Substitutions in a nanobody designed against a bacterial RelE/ParE family toxin

The starting design was a 113-residue nanobody that sat with its CDR2 and CDR3 loops against a helix of the target, a RelE/ParE family toxin from a type II toxin-antitoxin system. All structures and binding effects were computed rather than measured.

Target sequence: MDEEQADDEKPLRFVGSSREALRDFPESARKDAGIELYMVQKGEQPTDFKYMKSVGSGVYEIRVRGEDSDQYRVMYIAKHDEAVFVLHAFQKTSQETEQKDIDLARDRLKAVEEHVRQEQRAR

Starting binder sequence: DVQLVESGGGLVQPGGSLRLSCAASESISSRNAMAWYRQGPGEQRELVAVILYKGGTYYADSVKGRFTISRDNAKNMVYLLMSNLRPEDTAVYYCNRRRLPPWGQGTQVTVSS

A model of the two together, with the target as the first chain:
Amino acid sequence: MDEEQADDEKPLRFVGSSREALRDFPESARKDAGIELYMVQKGEQPTDFKYMKSVGSGVYEIRVRGEDSDQYRVMYIAKHDEAVFVLHAFQKTSQETEQKDIDLARDRLKAVEEHVRQEQRAR
Amino acid sequence: DVQLVESGGGLVQPGGSLRLSCAASESISSRNAMAWYRQGPGEQRELVAVILYKGGTYYADSVKGRFTISRDNAKNMVYLLMSNLRPEDTAVYYCNRRRLPPWGQGTQVTVSS
């Protein structure tokens, strides 16, 4: 009965209000984003993604389409062994990612990297 | 440009089983997750099951324990084994690379006494 899930699955952690932001997606986009994050947790490549050099090293953006061609984005970093960290989730309302979304993701990335440094010191 | 052809649907009584097949017209070489969707009369298309390239699976709550998705990457095939079928499983079933156009014609599954 103690049989753990045999799957090699990295935990998922939400930074700041990113969980709430993801929950605010329309139902179909929320489910699709969750499955794409599940792929990342399993070490597989998402269906449609972009490297986000402007946010930082190792940061990627999952791109999810809604039923009405609405565009949604989930920014994450998965290079740390501890977890896949979700930095930001948002609806894209223009062709370029707005600076506010980049800045928020950068702030949250700093928090993740400080957390990881502190965990490394405590070991 | 990838064409997906669903087959294996039909009329089946409640409690019965069917196996659906999805053939791709060319190799799904990008290591994509594949999915089955269904659309009942007057309803929106809904996700049924997902299979990852490496074999991990995800199922809608309404089909857990009754449906099994599988794939054969060498043959470019995806399958859906449906067991203990119920009238509410009646729908056109589609396979797809995670909601990306184009959609195939689908295969009709009808569960009726």

Numbering ran sequentially along each chain, not by an antibody scheme. The target helix carried D32, I35, E36, Y38, M39 and K42. In the binder's CDR2, V50 and Y58 touched I35, L52 lay against Y38, M39, K42 and the target loop residue E44, and the backbones of Y53 and K54 hydrogen-bonded to E44. A33 of CDR1 met M39. In CDR3, R98 formed salt bridges with D32 and E36, and R99 with D32 and E67. Each candidate was made from, and compared with, the best design so far, called the baseline.

Introduced into the binder, Y to V at position 58 improved the predicted affinity. This CDR2 tyrosine had touched target I35, whereas valine met Y38. The compact, branched side chain may have fitted more easily beside the helix. V58 was carried forward.

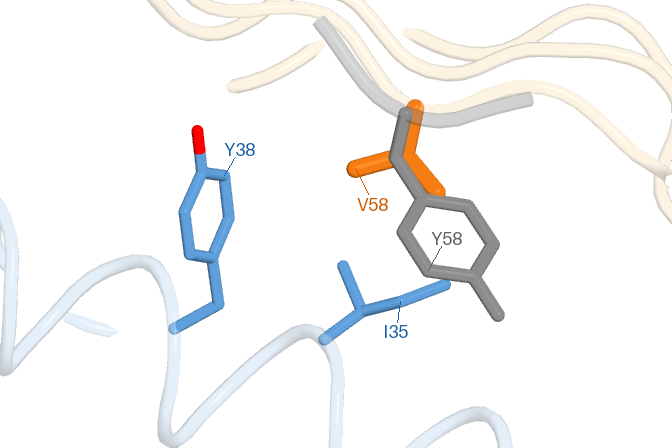
Y to V at position 58 near target I35 and Y38, with the old side chain gray, the new one orange and target residues blue. In every panel, a dashed line is a polar contact in that particular model; the text counts only contacts that most of the models share.

With S to G at position 30 and G to S at position 56, affinity was expected to increase. Position 30 in CDR1 made no steady contact either way. In CDR2, G56 had only grazed target Y38, and serine rested against it. That added contact was a plausible cause, although the substitutions were not tested separately. Both joined the baseline.

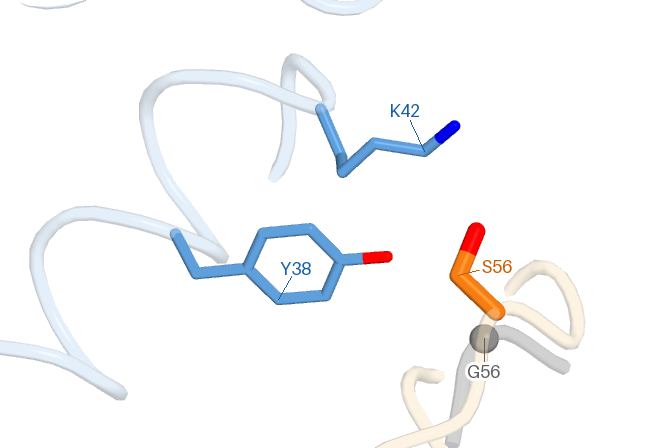
G to S at position 56, with target Y38 and K42.

There was reason to expect that R to I at position 31 with Y to L at position 53 would make binding much weaker. No reliable binding arrangement emerged, and the pair was dropped. R31 had made no steady contact, and Y53 had bonded to target E44 through its backbone, so the contacts did not explain the loss.

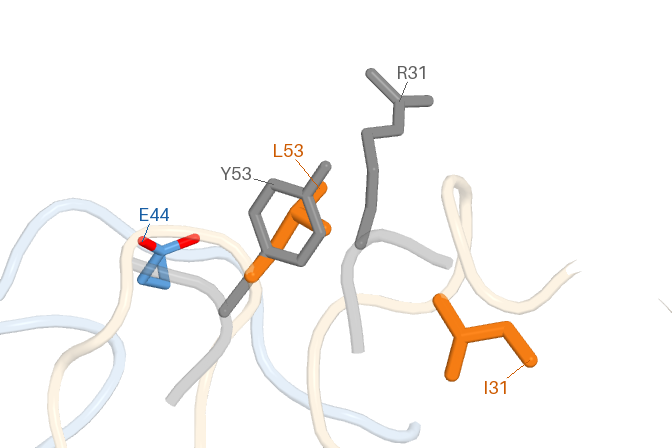
Y to L at position 53 and R to I at position 31, with target E44.

If the binder took on L to T at position 52 and L to F at position 100, its predicted engagement was severely impaired. Threonine hydrogen-bonded to target E44 and kept M39 but lost Y38 and K42. In CDR3, F100 added target D48 to leucine's contact with T47. The binder shifted, drawing R98 away from M39 and T47. The new contacts apparently did not repay those lost, and neither substitution was kept.

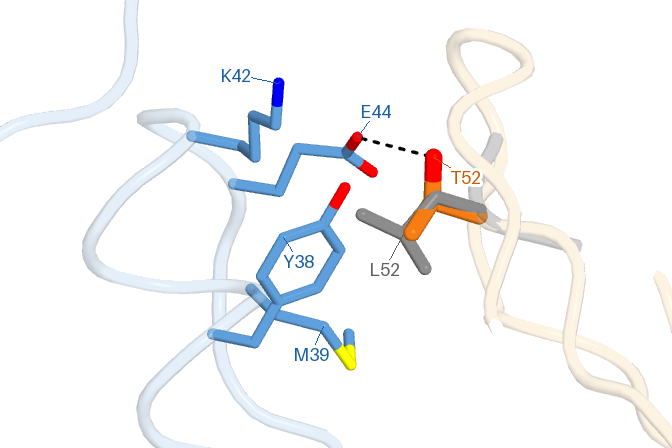
L to T at position 52, with target Y38, M39, K42 and E44.

Introduced together, L to F at position 52 and V to F at position 58 greatly compromised the modelled affinity. F52 traded target Y38 and K42 for E36 and P46, while F58 touched I35 and Y38. The binder moved, gaining hydrogen bonds to G43 and E44, but its A33, V50 and S56 left the helix. The rings may have been too bulky for the original fit, and the baseline stood.

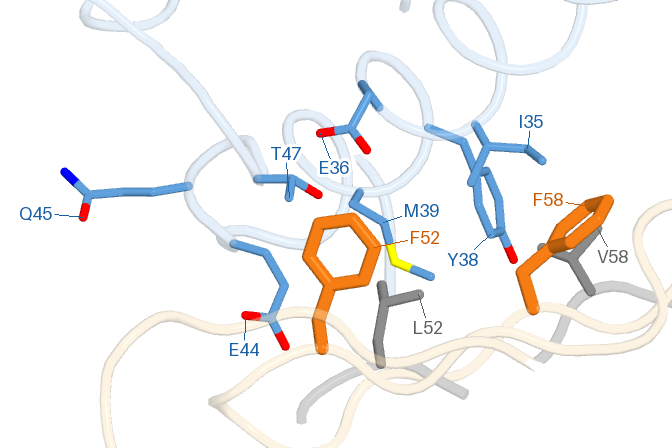
L to F at position 52 and V to F at position 58, with target I35, E36, Y38, M39 and E44.

In the event of L to F at position 52 with K to V at position 54, affinity was predicted to fall steeply. The candidate had no dependable placement and was discarded. It had given up both leucine's fit against the helix and lysine's side-chain contact with target E44, and their shares in the loss could not be separated.

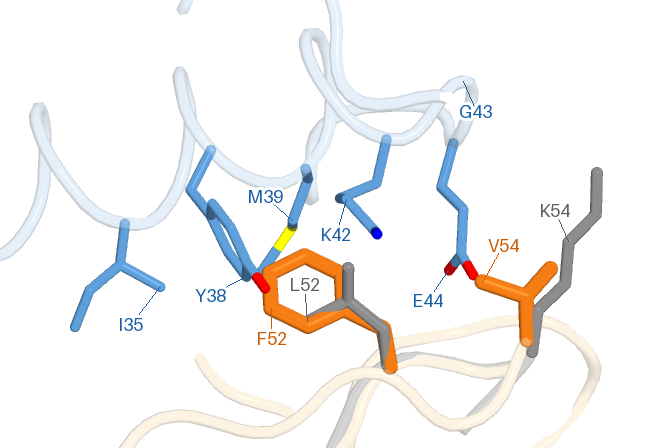
L to F at position 52 and K to V at position 54, laid onto the baseline pose, with target Y38, M39, K42 and E44.

L to Y at position 52 with T to V at position 57 was expected to make binding far weaker. The binder adopted a different pose, in which Y52 hydrogen-bonded to target E36 and touched M39, E44 and T47, leaving Y38 and K42. Position 57 remained marginal, brushing M39 instead of Y38. A ring at position 52 again seemed ill suited to leucine's site, and the pair was set aside.

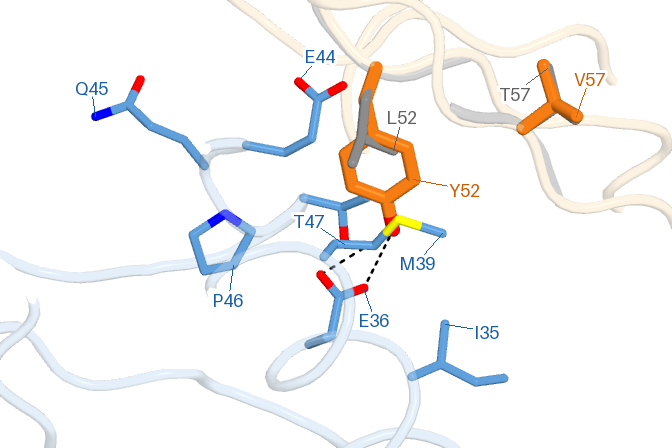
L to Y at position 52 and T to V at position 57, with the old binder laid onto the new pose near target E36, M39, E44 and T47.

When the binder took on Y to L at position 53 and V to K at position 58, its modelled engagement was badly impaired. No credible complex was obtained, and the baseline was retained. Lysine put a charge where valine had met target Y38, which may have been costly, but L53 had also appeared in an earlier unplaced candidate.

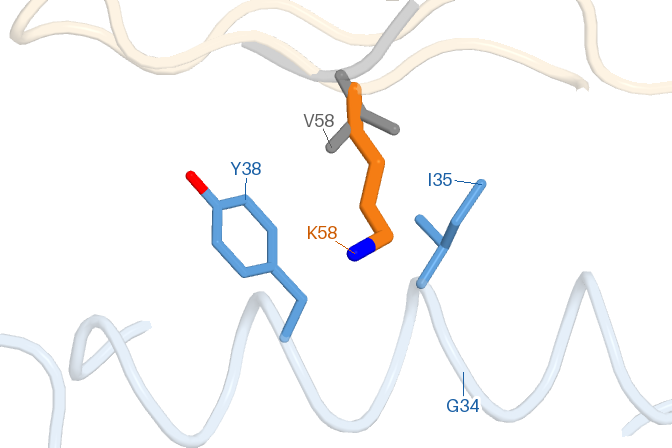
V to K at position 58, with target G34, I35 and Y38.

Introduced into the binder, A to V at position 33 and R to L at position 99 gave a much lower predicted affinity. V33 still met target M39, but leucine could not reproduce arginine's salt bridge to D32 and only skimmed that region. The binder shifted, loosening V50 from I35 and R98 from M39 and T47. Lost charge pairing or crowding at position 33 could have been responsible, and both were rejected.

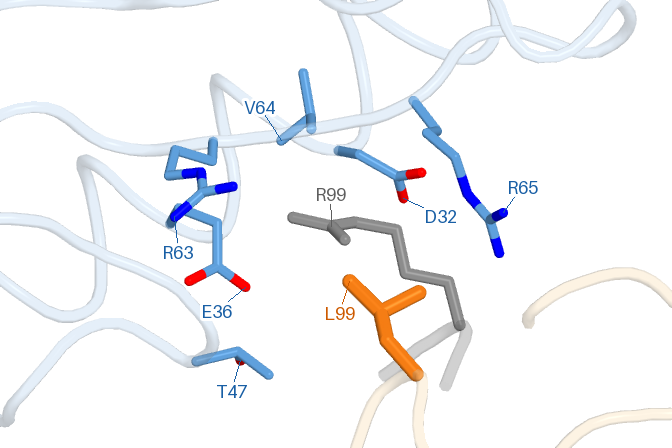
R to L at position 99, with target D32, E36, T47 and R63 to R65.

With R to F at position 98 and P to T at position 101, affinity was predicted to increase. Phenylalanine gave up arginine's salt bridges and lay against target D32, I35, E36 and M39, while position 101 made no steady contact before or after. Binder S56 gained K42, and R99 gained the strand residue V64. The ring plausibly covered the helix's nonpolar surface better, though its effect was not isolated. Both substitutions entered the baseline.

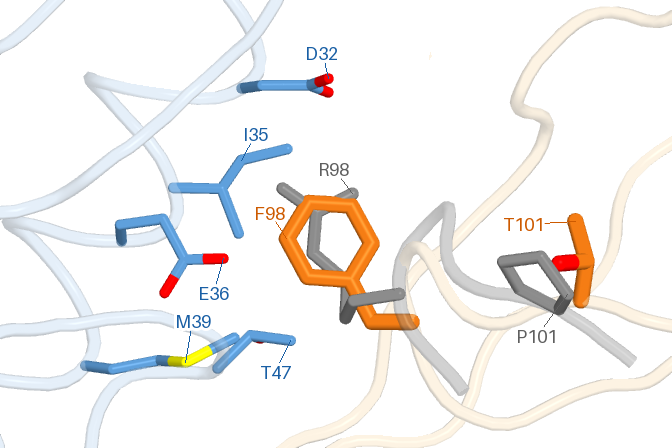
R to F at position 98 and P to T at position 101, with target D32, I35, E36, M39 and T47.

There was reason to expect far weaker binding from L to V at position 52 with R to V at position 99. The candidate found no convincing pose and was not kept. Valine had less reach than L52, and it lacked the charged group with which R99 now paired with target D32 and E36 and bonded to the R63 backbone. Either loss might have sufficed.

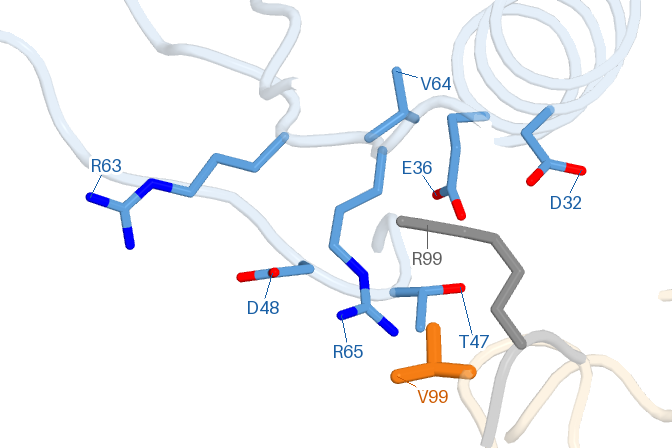
R to V at position 99, laid onto the baseline pose, with target D32, E36 and R63 to R65.

If the binder took on K to G at position 54, its predicted engagement was roughly preserved. Glycine lost the side-chain contact with target E44 but kept the backbone hydrogen bond, suggesting that the main chain mattered more here. With no clear gain, K54 stayed.

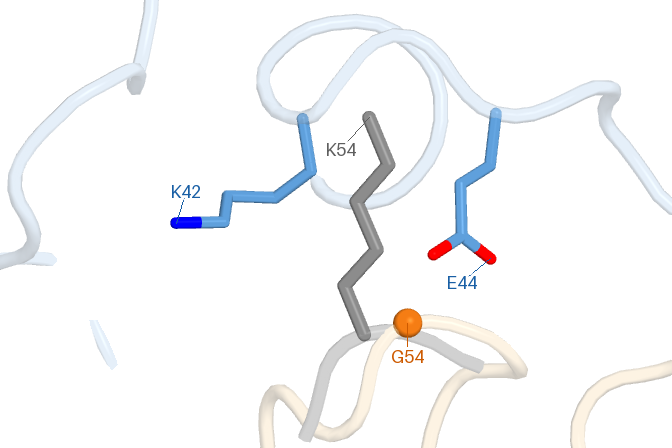
K to G at position 54, with target K42 and E44.

Introduced together, L to E at position 52 and F to Y at position 98 sharply reduced the computed affinity. The binder could not be placed with confidence, and the pair was dropped. Glutamate may have been disfavored beside target M39 and the like-charged E44, while tyrosine added a hydroxyl to a ring that had lain against I35 and M39.

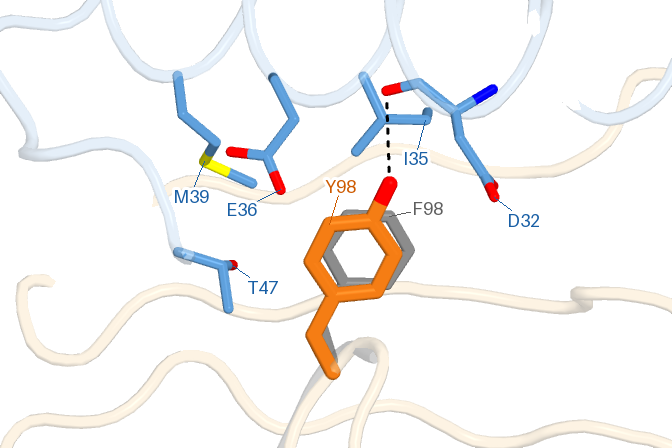
F to Y at position 98, with target D32, I35, E36, M39 and T47.

In the event of S to A at position 56 with F to I at position 98, affinity was expected to decrease greatly. Alanine scarcely reached target Y38 and K42, and isoleucine kept D32 and M39 but lost I35 and E36. As the binder shifted, V58 left I35 and R99 lost its salt bridge to E36. The smaller side chains probably covered too little of the helix, and neither was adopted.

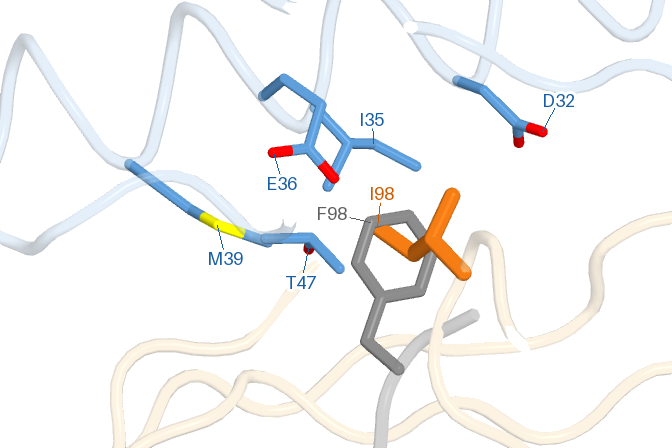
F to I at position 98, with target D32, I35, E36, M39 and T47.

V to L at position 58 with R to F at position 97 was expected to make binding weaker. Leucine touched target I35 and Y38, as valine did in this baseline, and F97 in CDR3 lost only a faint contact with T47. These small differences did not account for the decline, and the baseline was unchanged.

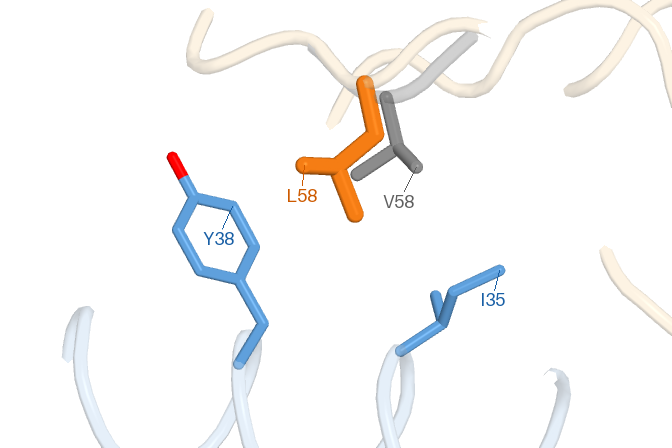
V to L at position 58, with target I35 and Y38.

When the binder took on S to M at position 56, its predicted engagement was severely impaired. Methionine touched target Y38 and K42 just as serine had, so the contacts gave no explanation, although the longer side chain may have been hard to accommodate. S56 was retained.

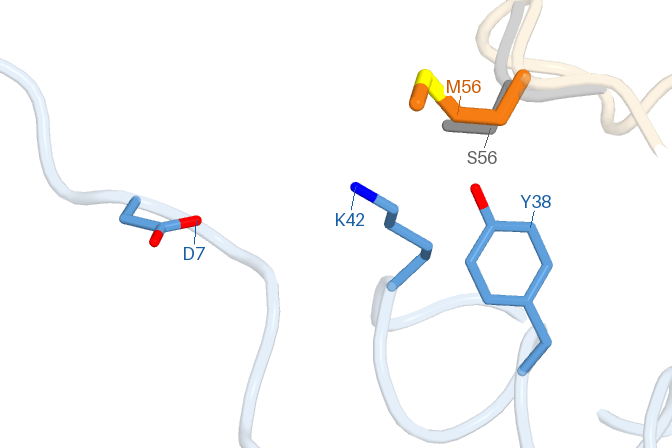
S to M at position 56, with target D7, Y38 and K42.

The best design overall carried G30, S56, V58, F98 and T101. Its interface was modelled with confidence, and its predicted binding was far better than that of the starting design.

Final binder sequence: DVQLVESGGGLVQPGGSLRLSCAASESISGRNAMAWYRQGPGEQRELVAVILYKGSTVYADSVKGRFTISRDNAKNMVYLLMSNLRPEDTAVYYCNRFRLTPWGQGTQVTVSS

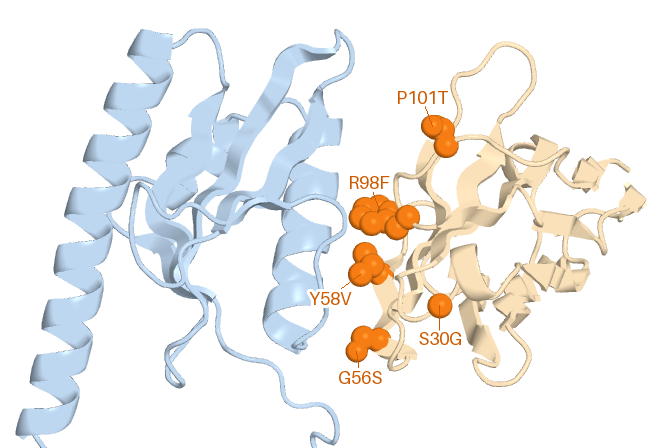
The final complex, with the target pale blue, the binder pale orange and side chains that differ from the start as orange spheres.

The predictions favored a closely fitted, largely nonpolar cover over target I35, Y38 and M39, with polar contacts at its edges. In the binder, this meant leucine at 52, valine at 58 and phenylalanine at 98, supported by A33, V50 and a small serine at 56. Arginine at 99 paired with target D32 and E36, and the backbone at 53 and 54 held E44, with the lysine side chain at 54 apparently dispensable. The predictions disfavored a long side chain at 56 and, though only in paired substitutions, smaller, aromatic or charged replacements for L52, larger residues at 58, leucine at 53, tyrosine or isoleucine at 98, and loss of the charge at 99.